# Substitutions in a nanobody designed against a bacterial CinA domain protein

The target was a bacterial CinA C-terminal domain-containing protein.

Target sequence: MKDLRASTEKYALLNANQVRKLTGSTWGISETGATGPTGNRYGDNPGHSCIAVAGPVEKTITIETKDNDRTNNMREFSVATLKLLIESIETYNEKSLMNN

Starting nanobody sequence: QVQLQESGGGLVQAGGSLRLSCAASGRTDNIIIMGWFRQAPGTEREFVAAIMYRNGKPYYADSVKGRFTISIDKAKNTVYLQMNSLKPEDTAVYYCAALEPSGTGTYYLYWGQGTQVTVSS

Co-folded model of the target and the binder:
Amino acid sequence: MKDLRASTEKYALLNANQVRKLTGSTWGISETGATGPTGNRYGDNPGHSCIAVAGPVEKTITIETKDNDRTNNMREFSVATLKLLIESIETYNEKSLMNN
Amino acid sequence: QVQLQESGGGLVQAGGSLRLSCAASGRTDNIIIMGWFRQAPGTEREFVAAIMYRNGKPYYADSVKGRFTISIDKAKNTVYLQMNSLKPEDTAVYYCAALEPSGTGTYYLYWGQGTQVTVSS
């Protein structure tokens, strides 16, 4: 059996799928990490974030801003979340064109 | 909990301009990003532009850089898309989107109903 810890790509993907199911949405999005100014209880540095998009395609990413400024990290995590969503939709568009 | 209402679409000649508006209502205090996607017939939605709610920093798709400008009026919870030098390939339904953290590590993604932009040659 596996323990699933927060601040991992696997945990973020699980949560993204959960919110997708609960809301009935095509896409689910989750972020988990350590915004700062300190790290988290798992030993991750401030500026660590795992982001997941779930939907017709699934993508995850881990980022390290290497910054302990909470406001800057919140901004960086939000921008990374937007970019991952855009990439996921673009991947789905390409996949739809390939399925004949 | 968040409702998005687009306006400003219409028919315009190539080279012309339009300004789209998207008003957010409901519980808007936690919106972190607003933006625009578009969908032409027979395609999937593609990203157009987004703006960070707090600091007003914009992001654009390469296909619209230099022609489109996104801006926000935070007092009205309204985002604008100024579209200049319009081309027939800009023809699409334009959808407003908003991203809001749920407070539990997930995000809500809201969509408006869309507004039609048609650019004739």
């Amino acid at each position: 059996m596996k323990d699933l810890r927060a601040s991992t790509e696997k945990y973020a993907l699980l949560n993204a799928n959960q919110v997708r199911k609960l809301t009935g949405s095509t896409w689910g999005i989750s972020e988990t990490g350590a915004t700062g100014p300190t790290g988290n209880r798992y030993g991750d540095n401030p500026g660590h974030s795992c982001i997941a998009v779930a939907g017709p395609v699934e993508k995850t990413i881990t980022i390290e801003t290497k910054d302990n400024d909470r406001t800057n990290n919140m901004r960086e995590f939000s921008v990374a979340t937007l970019k991952l969503l855009i990439e996921s939709i673009e991947t789905y568009n390409e996949k739809s064109l390939m399925n004949n | 909990q968040v409702q998005l209402q687009e306006s400003g679409g219409g028919l315009v000649q190539a080279g012309g301009s339009l300004r789209l508006s998207c008003a957010a209502s409901g519980r808007t205090d936690n919106i972190i990003i607003m933006g625009w996607f578009r969908q032409a017939p027979g395609t999937e939605r593609e990203f157009v532009a987004a703006i960070m709610y707090r600091n007003g920093k914009p992001y654009y798709a390469d296909s619209v850089k230099g022609r489109f400008t996104i801006s926000i009026d935070k007092a009205k919870n309204t985002v604008y898309l100024q579209m200049n030098s319009l081309k027939p390939e800009d023809t699409a339904v334009y959808y407003c989107a908003a991203l809001e953290p749920s407070g539990t590590g997930t995000y809500y993604l809201y969509w408006g109903q869309g507004t039609q932009v048609t650019v004739s040659s």

Every structure and outcome described here was computed, and none was measured.

## Round 1: I32S + M52Y + N55E + G105Q

The starting nanobody, numbered sequentially along its chain like the target, was the first working design. Its Ile32 in CDR1 grazed target Ser78. In CDR2, Met52 lay against target Arg75 and Val79, and Asn55 brushed Arg75. In CDR3, the backbone of Gly105 hydrogen-bonded to target Ser30 and to the backbone of Glu31.

The variant ranked lower and was dropped. It had no reliable predicted placement on the target, and no single substitution could be blamed.

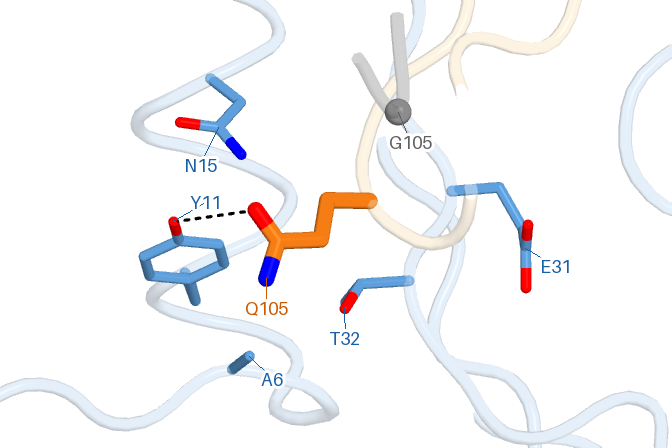
G105Q near target Tyr11, Asn15, Glu31 and Thr32, with the old side chain gray, the new one orange and target residues blue. Only one of the repeated predictions is pictured each time, with dashes for its possible hydrogen bonds; the text counts only contacts that most of the models share.

## Round 2: R54I

Arg54, in the nanobody's CDR2, only skimmed target Thr71. Replacing it with isoleucine left the ranking about level, and the working design kept arginine.

Ile54 made a similarly faint contact with target Arg75. Neither side chain seemed engaged enough to matter in this setting.

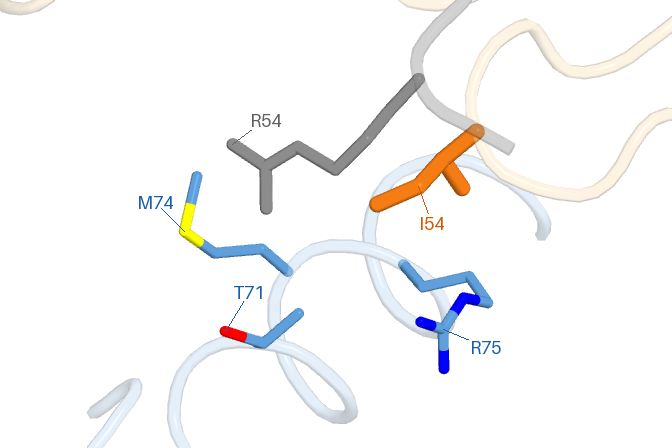
R54I beside target Thr71, Met74 and Arg75.

## Round 3: T106R

Thr106 in CDR3 rested on Asn15 and Val19 of a target helix. Arginine in its place was predicted to impair binding severely and was not kept.

The complex no longer settled into a dependable arrangement. A long, charged side chain may have been hard to accommodate with the rest of the nanobody as it then stood.

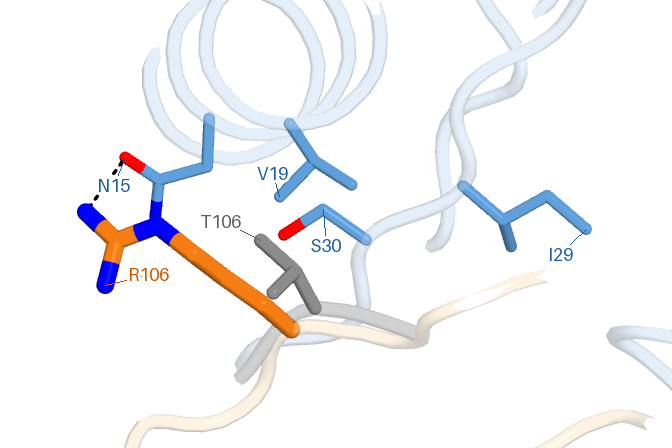
T106R with target Asn15, Val19, Ile29 and Ser30.

## Round 4: G105R + T106R + Y108L + L109H

All four substitutions fell in CDR3. Gly105 had bonded to the target strand at Ser30 and Glu31, Thr106 had touched target Asn15 and Val19, Tyr108 had met Thr23, and Leu109 had covered Ile29 and Leu85.

This combination came out behind in the prediction and was discarded. Its binding mode was uncertain. Adjacent positive charges and a polar ring facing hydrophobic residues were both plausible causes, but their effects could not be separated.

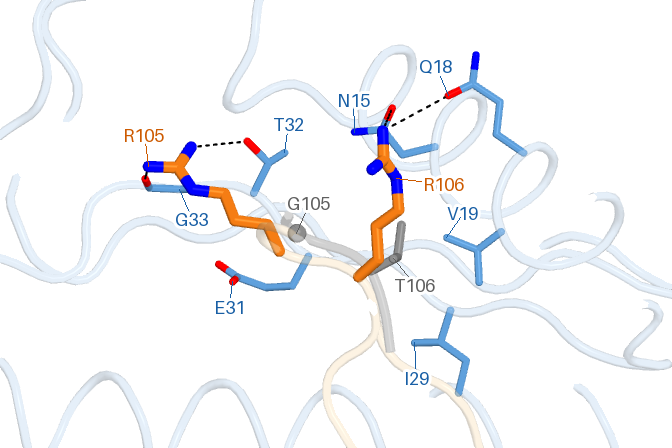
G105R + T106R near target Asn15, Gln18, Val19, Ile29 and Glu31.

## Round 5: I33F

Ile33 in CDR1 sat against Ser78 and Leu82 on a target helix. Phenylalanine here was predicted to boost binding greatly, and the variant became the working design.

Phe33 retained those contacts and added target Val79, which the nanobody's Met52 stopped touching. The broad ring probably covered this largely nonpolar helix face more fully than isoleucine had.

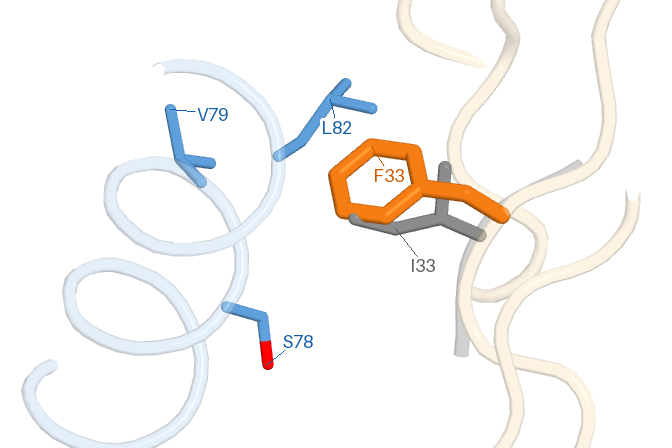
I33F against target Ser78, Val79 and Leu82.

## Round 6: F33S + G105K + T106L + Y107K

The nanobody's Phe33 spanned target Ser78, Val79 and Leu82, Gly105 bonded to Ser30 and Glu31, and Thr106 met Asn15 and Val19. Tyr107 in CDR3 paired its backbone with that of target Ile29 and lay across Ile29, Ser30, Glu31 and Thr81.

The variant ranked far lower, so the working design stood. No trustworthy complex emerged. Losing both aromatic rings probably removed much buried surface, although the lysine at 105 or leucine at 106 could also have contributed.

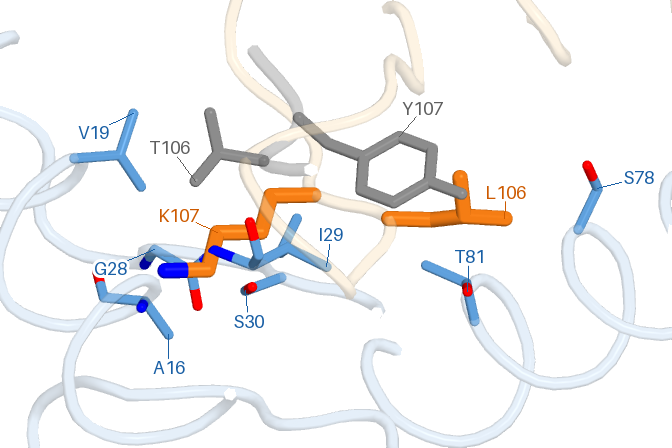
Y107K + T106L, overlaid on the earlier design's pose, near target Val19, Ile29, Ser30 and Thr81.

## Round 7: D29F + F33T + T106F + L109D

Asp29 in CDR1 had no consistent partner on the target. The nanobody's Phe33 contacted target Ser78, Val79 and Leu82, Thr106 contacted Asn15 and Val19, and Leu109 contacted Leu85.

Together the substitutions were predicted to diminish binding sharply, and all were rejected. The nanobody's position became unclear. Shrinking residue 33 and putting a carboxylate beside target Leu85 were likely liabilities, though neither was isolated.

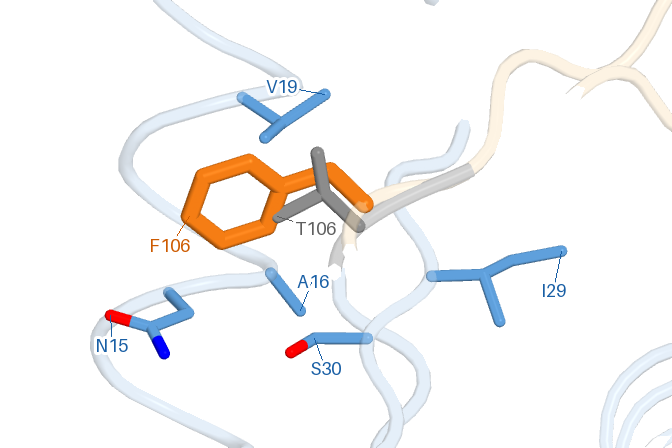
T106F among target Asn15, Ala16, Val19, Ile29 and Ser30.

## Round 8: R54I + N55D + G105A + T106R

In CDR2, Arg54 lacked a stable target contact and Asn55 just reached target Arg75. In CDR3, Gly105 bonded through its backbone to target Ser30 and Glu31, while Thr106 leaned on Asn15 and Val19.

The set came out ahead in the prediction, and all four substitutions entered the working design.

Ile54 now lay against target Met74 and Arg75, and Asp55 brought a complementary charge up to Arg75. Ala105 preserved the backbone bonds and added contact with target Tyr11 and Asn15. Arg106 hydrogen-bonded to Asn15 and stretched along Gln18 and Val19. Elsewhere, the nanobody's Ile32 closed on target Ser78, Met52 moved from Arg75 to Ser78 and Val79, and Phe33 gave up those two residues while staying on Leu82.

No one substitution could take the credit. R54I alone had been neutral and T106R alone very unfavorable, both before Phe33 was present, which suggested that their value depended on the surrounding sequence.

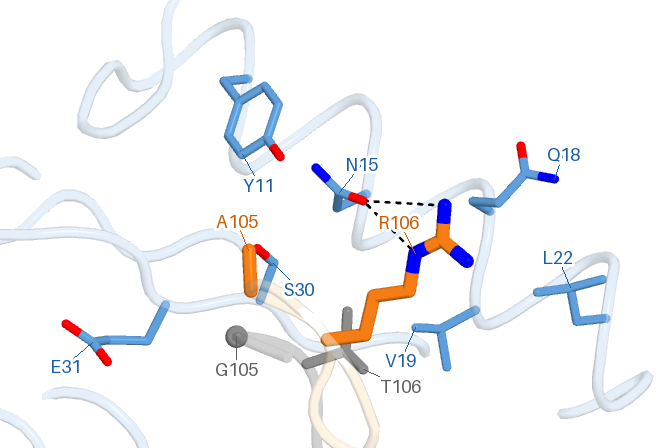
G105A + T106R with target Tyr11, Asn15, Gln18, Val19, Ser30 and Glu31.

## Round 9: Y108H

Tyr108 in CDR3 lay over target Val19 and Thr23. With histidine there, predicted binding was essentially unchanged, and tyrosine stayed in the working design.

His108 touched the same residues, although the nanobody's Ala105 lost contact with target Tyr11 and Asn15. A smaller, more polar ring apparently served about as well at this spot.

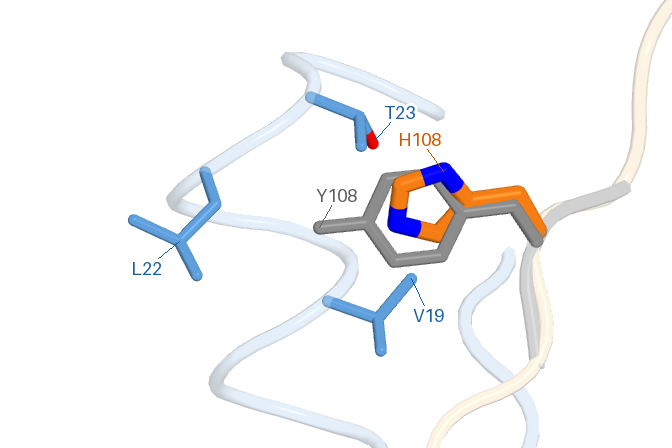
Y108H over target Val19, Leu22 and Thr23.

## Round 10: I32M + A50Q + Y107R + Y108V

The nanobody's Ile32 touched target Ser78, and Ala50 in CDR2 touched Leu82. Tyr107 paired with the backbone of target Ile29, lay against Ile29 and Glu31, and hydrogen-bonded to Glu31. Tyr108 covered target Val19 and Thr23.

The prediction put this variant far behind, and it was abandoned. It could not be placed on the target with any certainty. Glutamine may have crowded Leu82, or the tyrosine rings may have been missed, but the round could not distinguish these explanations.

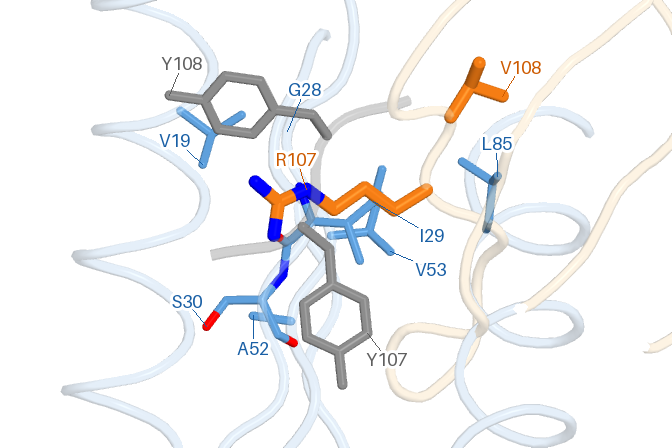
Y107R + Y108V, superimposed on the earlier design's pose, near target Val19, Ile29, Ser30 and Leu85.

## Round 11: A105M

The nanobody's Ala105 nestled against target Tyr11 and Asn15 while its backbone bonded to Ser30 and Glu31. Methionine ranked lower, so alanine remained.

Met105 kept those interactions and extended to target Glu31 and Thr32. However, the neighboring Arg106 no longer lay closely against target Asn15, and Tyr107 lost its additional hydrogen bond to Glu31. The longer side chain seemed to gain its contacts at the expense of the rest of the loop.

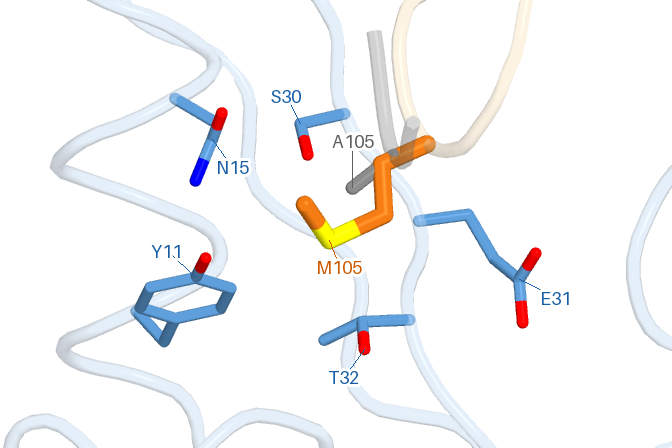
A105M among target Tyr11, Asn15, Ser30, Glu31 and Thr32.

## Round 12: F33M + Y107N + Y108L + L109T

The nanobody's Phe33 rested on target Leu82. In CDR3, Tyr107 ran along the target strand at Ile29 and Glu31, Tyr108 met Val19 and Thr23, and Leu109 met Ile29 and Leu85.

A steep drop in predicted binding followed, and the working design was left as it was. The modelled complex was unreliable. Stripping out three aromatic rings and shortening Leu109 probably thinned the hydrophobic interface, with each substitution's share unknown.

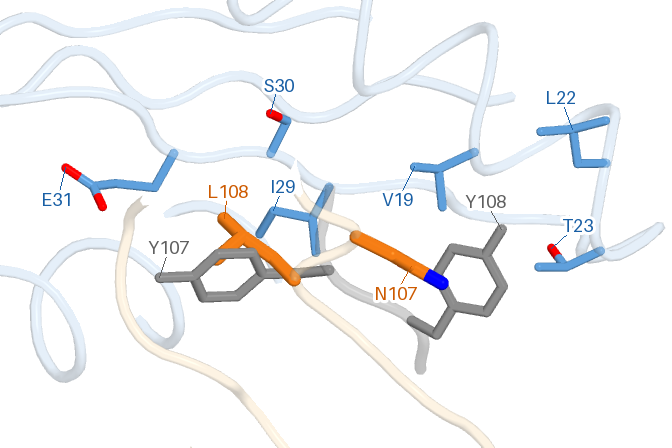
Y107N + Y108L near target Val19, Thr23, Ile29, Ser30 and Glu31.

## Round 13: L109K

Leu109 in CDR3 bridged Ile29 on the target strand and Leu85 on a target helix. The lysine variant ranked much lower and was set aside.

No well-defined binding mode remained. Burying a charge between these aliphatic side chains would probably be costly, an inference consistent with the earlier variants that carried histidine, aspartate or threonine here among other changes.

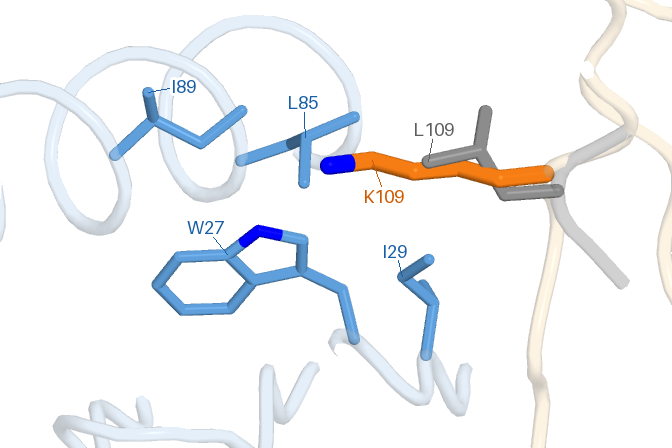
L109K, mapped onto the earlier design's pose, with target Trp27, Ile29, Leu85 and Ile89.

## Round 14: Y108D

This substitution returned to the nanobody's Tyr108, which covered target Val19 and Thr23. Aspartate was predicted to impair binding and was not adopted.

Asp108 scarcely reached either residue. The nanobody's Ala105 also lost its backbone bond to target Glu31, and Arg106 lost both its hydrogen bond and its close contact with Asn15. Since histidine had been tolerated, the likely problem was a short, charged side chain where a ring had helped seat the loop.

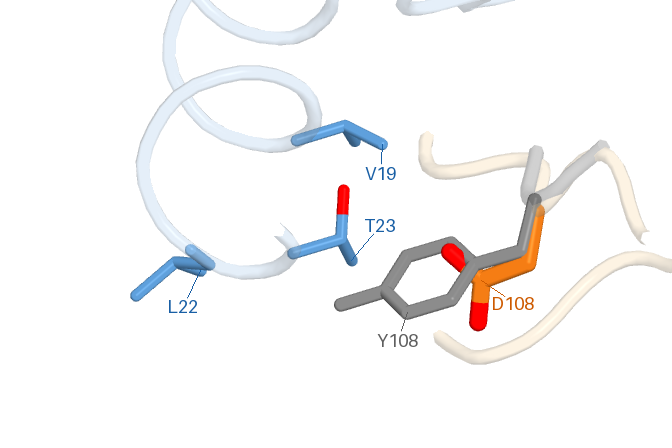
Y108D beside target Val19, Leu22 and Thr23.

## Round 15: F33K

Phe33 in CDR1 sat on target Leu82. Lysine came out far behind in the prediction, and phenylalanine was retained.

The variant had no convincing placement on the target. Lysine's flexible chain and terminal charge presumably suited this nonpolar patch poorly. The short contact list of Phe33 had evidently understated the position's importance.

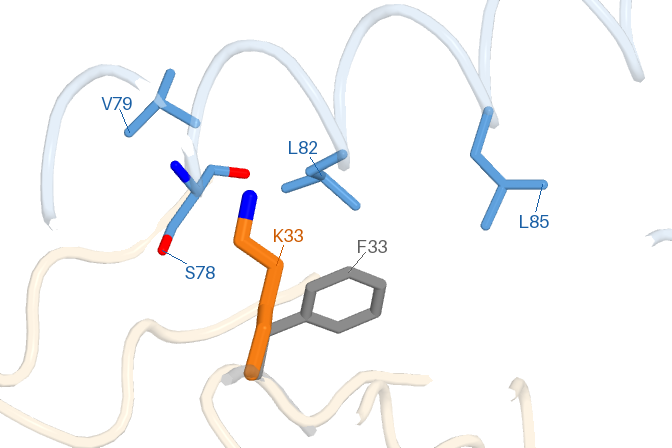
F33K, overlaid on the earlier design's pose, with target Ser78, Val79, Leu82 and Leu85.

## Round 16: A105W

The methyl group of the nanobody's Ala105 faced target Tyr11 and Asn15, with the backbone bonded to Ser30 and Glu31. Tryptophan was predicted to diminish binding, leaving the working design unchanged.

Trp105 held the backbone bonds and touched target Ala6, Tyr11 and Thr32, but left Asn15. Next to it, Arg106 lost its close fit against target Asn15 and Gln18. As with methionine, bulk at 105 appeared to disturb the adjacent arginine.

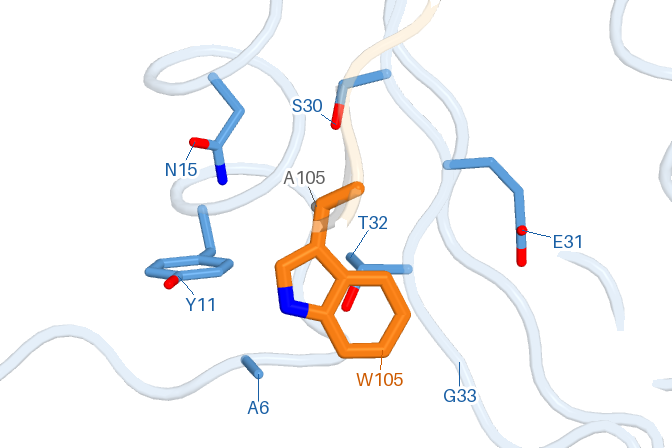
W105 of the A105W variant near target Ala6, Tyr11, Asn15, Glu31 and Thr32.

## Round 17: M52F

Met52 in CDR2 lay across target Ser78, Val79 and Leu82. Phenylalanine ranked about the same and was not carried forward.

Phe52 met the same residues. In the nanobody, framework Phe47 gained target Leu82, Tyr59 shifted from target Val79 to Lys83 and Ile86, and Ala105 lost target Tyr11. The ring seemed to redistribute contacts without a net benefit.

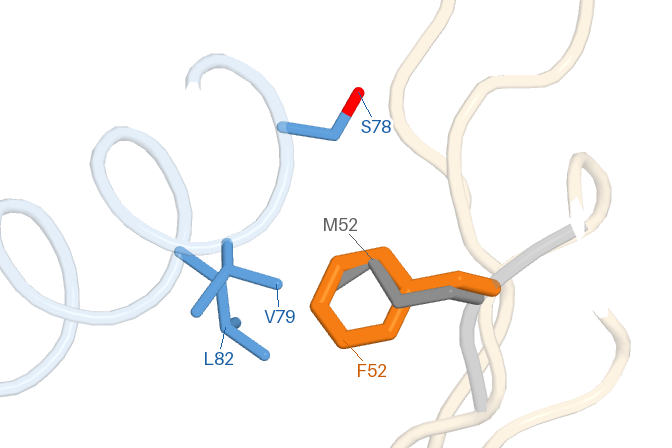
M52F against target Ser78, Val79 and Leu82.

## Round 18: M52I

The nanobody's Met52, still resting on target Ser78, Val79 and Leu82, was changed to isoleucine. This was predicted to improve binding, and the variant became the working design.

Ile52 had the same partners, and the only other change was that the nanobody's Ala105 lost target Tyr11, so the contacts did not explain the gain. A compact, branched side chain may have fitted the helix with less loss of flexibility than methionine and less bulk than phenylalanine.

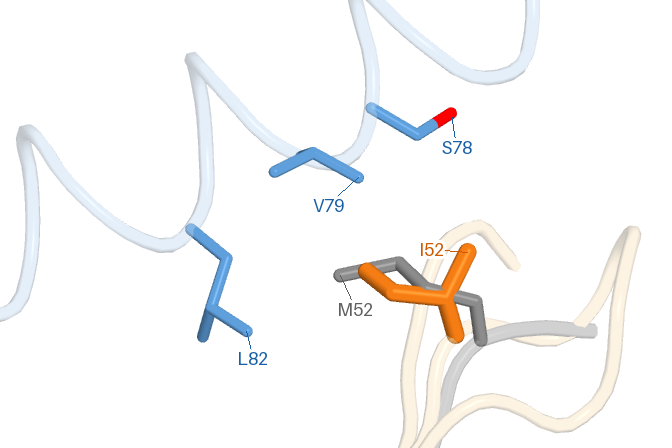
M52I beside target Ser78, Val79 and Leu82.

## Round 19: R106N

Arg106 in CDR3 hydrogen-bonded to target Asn15 and lay along Asn15, Gln18 and Val19. The asparagine variant ranked lower, and arginine was kept.

Asn106 touched only target Val19, and the nanobody's Ala105 also lost Asn15. Asparagine was probably too short to span this stretch of helix. Arginine's reach thus appeared useful in this background, despite its poor showing in the starting nanobody.

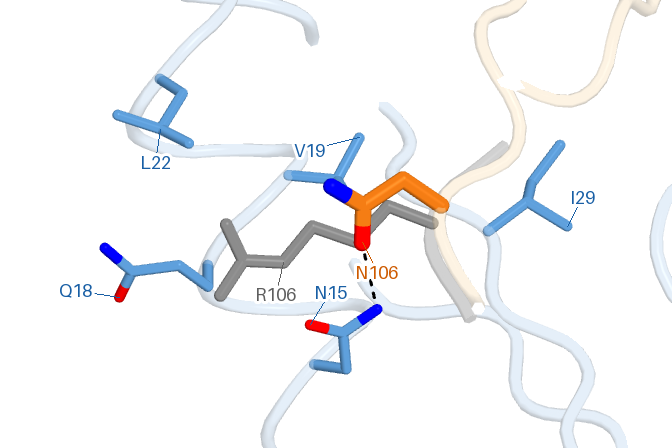
R106N with target Asn15, Gln18, Val19, Leu22 and Ile29.

## The final design

The best design was the one from round 18, carrying I33F + M52I + R54I + N55D + G105A + T106R. It ranked far higher than the starting nanobody, and its interface was predicted with confidence.

Final nanobody sequence: QVQLQESGGGLVQAGGSLRLSCAASGRTDNIIFMGWFRQAPGTEREFVAAIIYIDGKPYYADSVKGRFTISIDKAKNTVYLQMNSLKPEDTAVYYCAALEPSGTARYYLYWGQGTQVTVSS

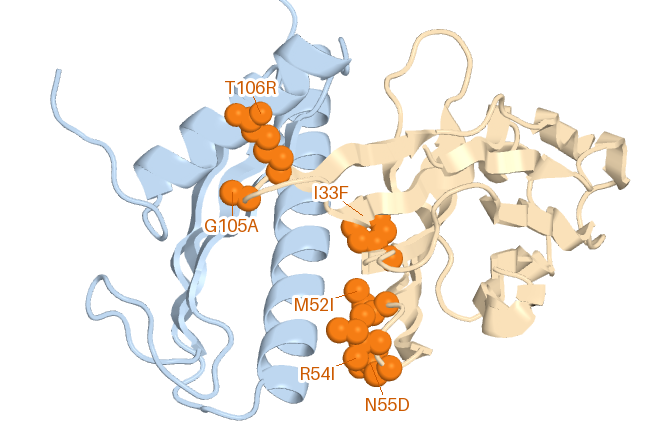
The whole final complex, with the target pale blue, the nanobody pale orange and the side chains that differ from the start as orange spheres.

## What the predictions favored against this target

The predictions favored hydrophobic coverage of the target helix bearing Ser78, Val79 and Leu82. Phenylalanine at nanobody position 33 and isoleucine at 52 each helped as single substitutions, with Ile32, Ala50 and Tyr59 alongside. At one end of that helix, the nanobody's Ile54 met target Met74 and Arg75, and Asp55 formed a salt bridge with Arg75, though neither showed a benefit in isolation. Toward the other end, the untested framework residues Phe47, Phe37, Glu44 and Arg45 engaged target Ile86, Ile89, Tyr92 and Asn93.

They also favored a CDR3 whose backbone paired with the target strand from Ile29 to Glu31, through nanobody positions 105 and 107. Position 105 did best with a small side chain. Arginine suited 106, reaching target Asn15, Gln18 and Val19, but only once other substitutions were in place. Every variant lacking Tyr107 fell far behind, although it was never changed alone. Position 108 accepted a tyrosine or histidine ring over target Val19 and Thr23, and 109 favored leucine between target Ile29 and Leu85.

The choices to avoid were lysine at nanobody positions 33 and 109, aspartate at 108, bulk at 105, and shortening the established Arg106 to asparagine. A substitution that added contacts of its own could still rank lower when neighboring residues lost theirs.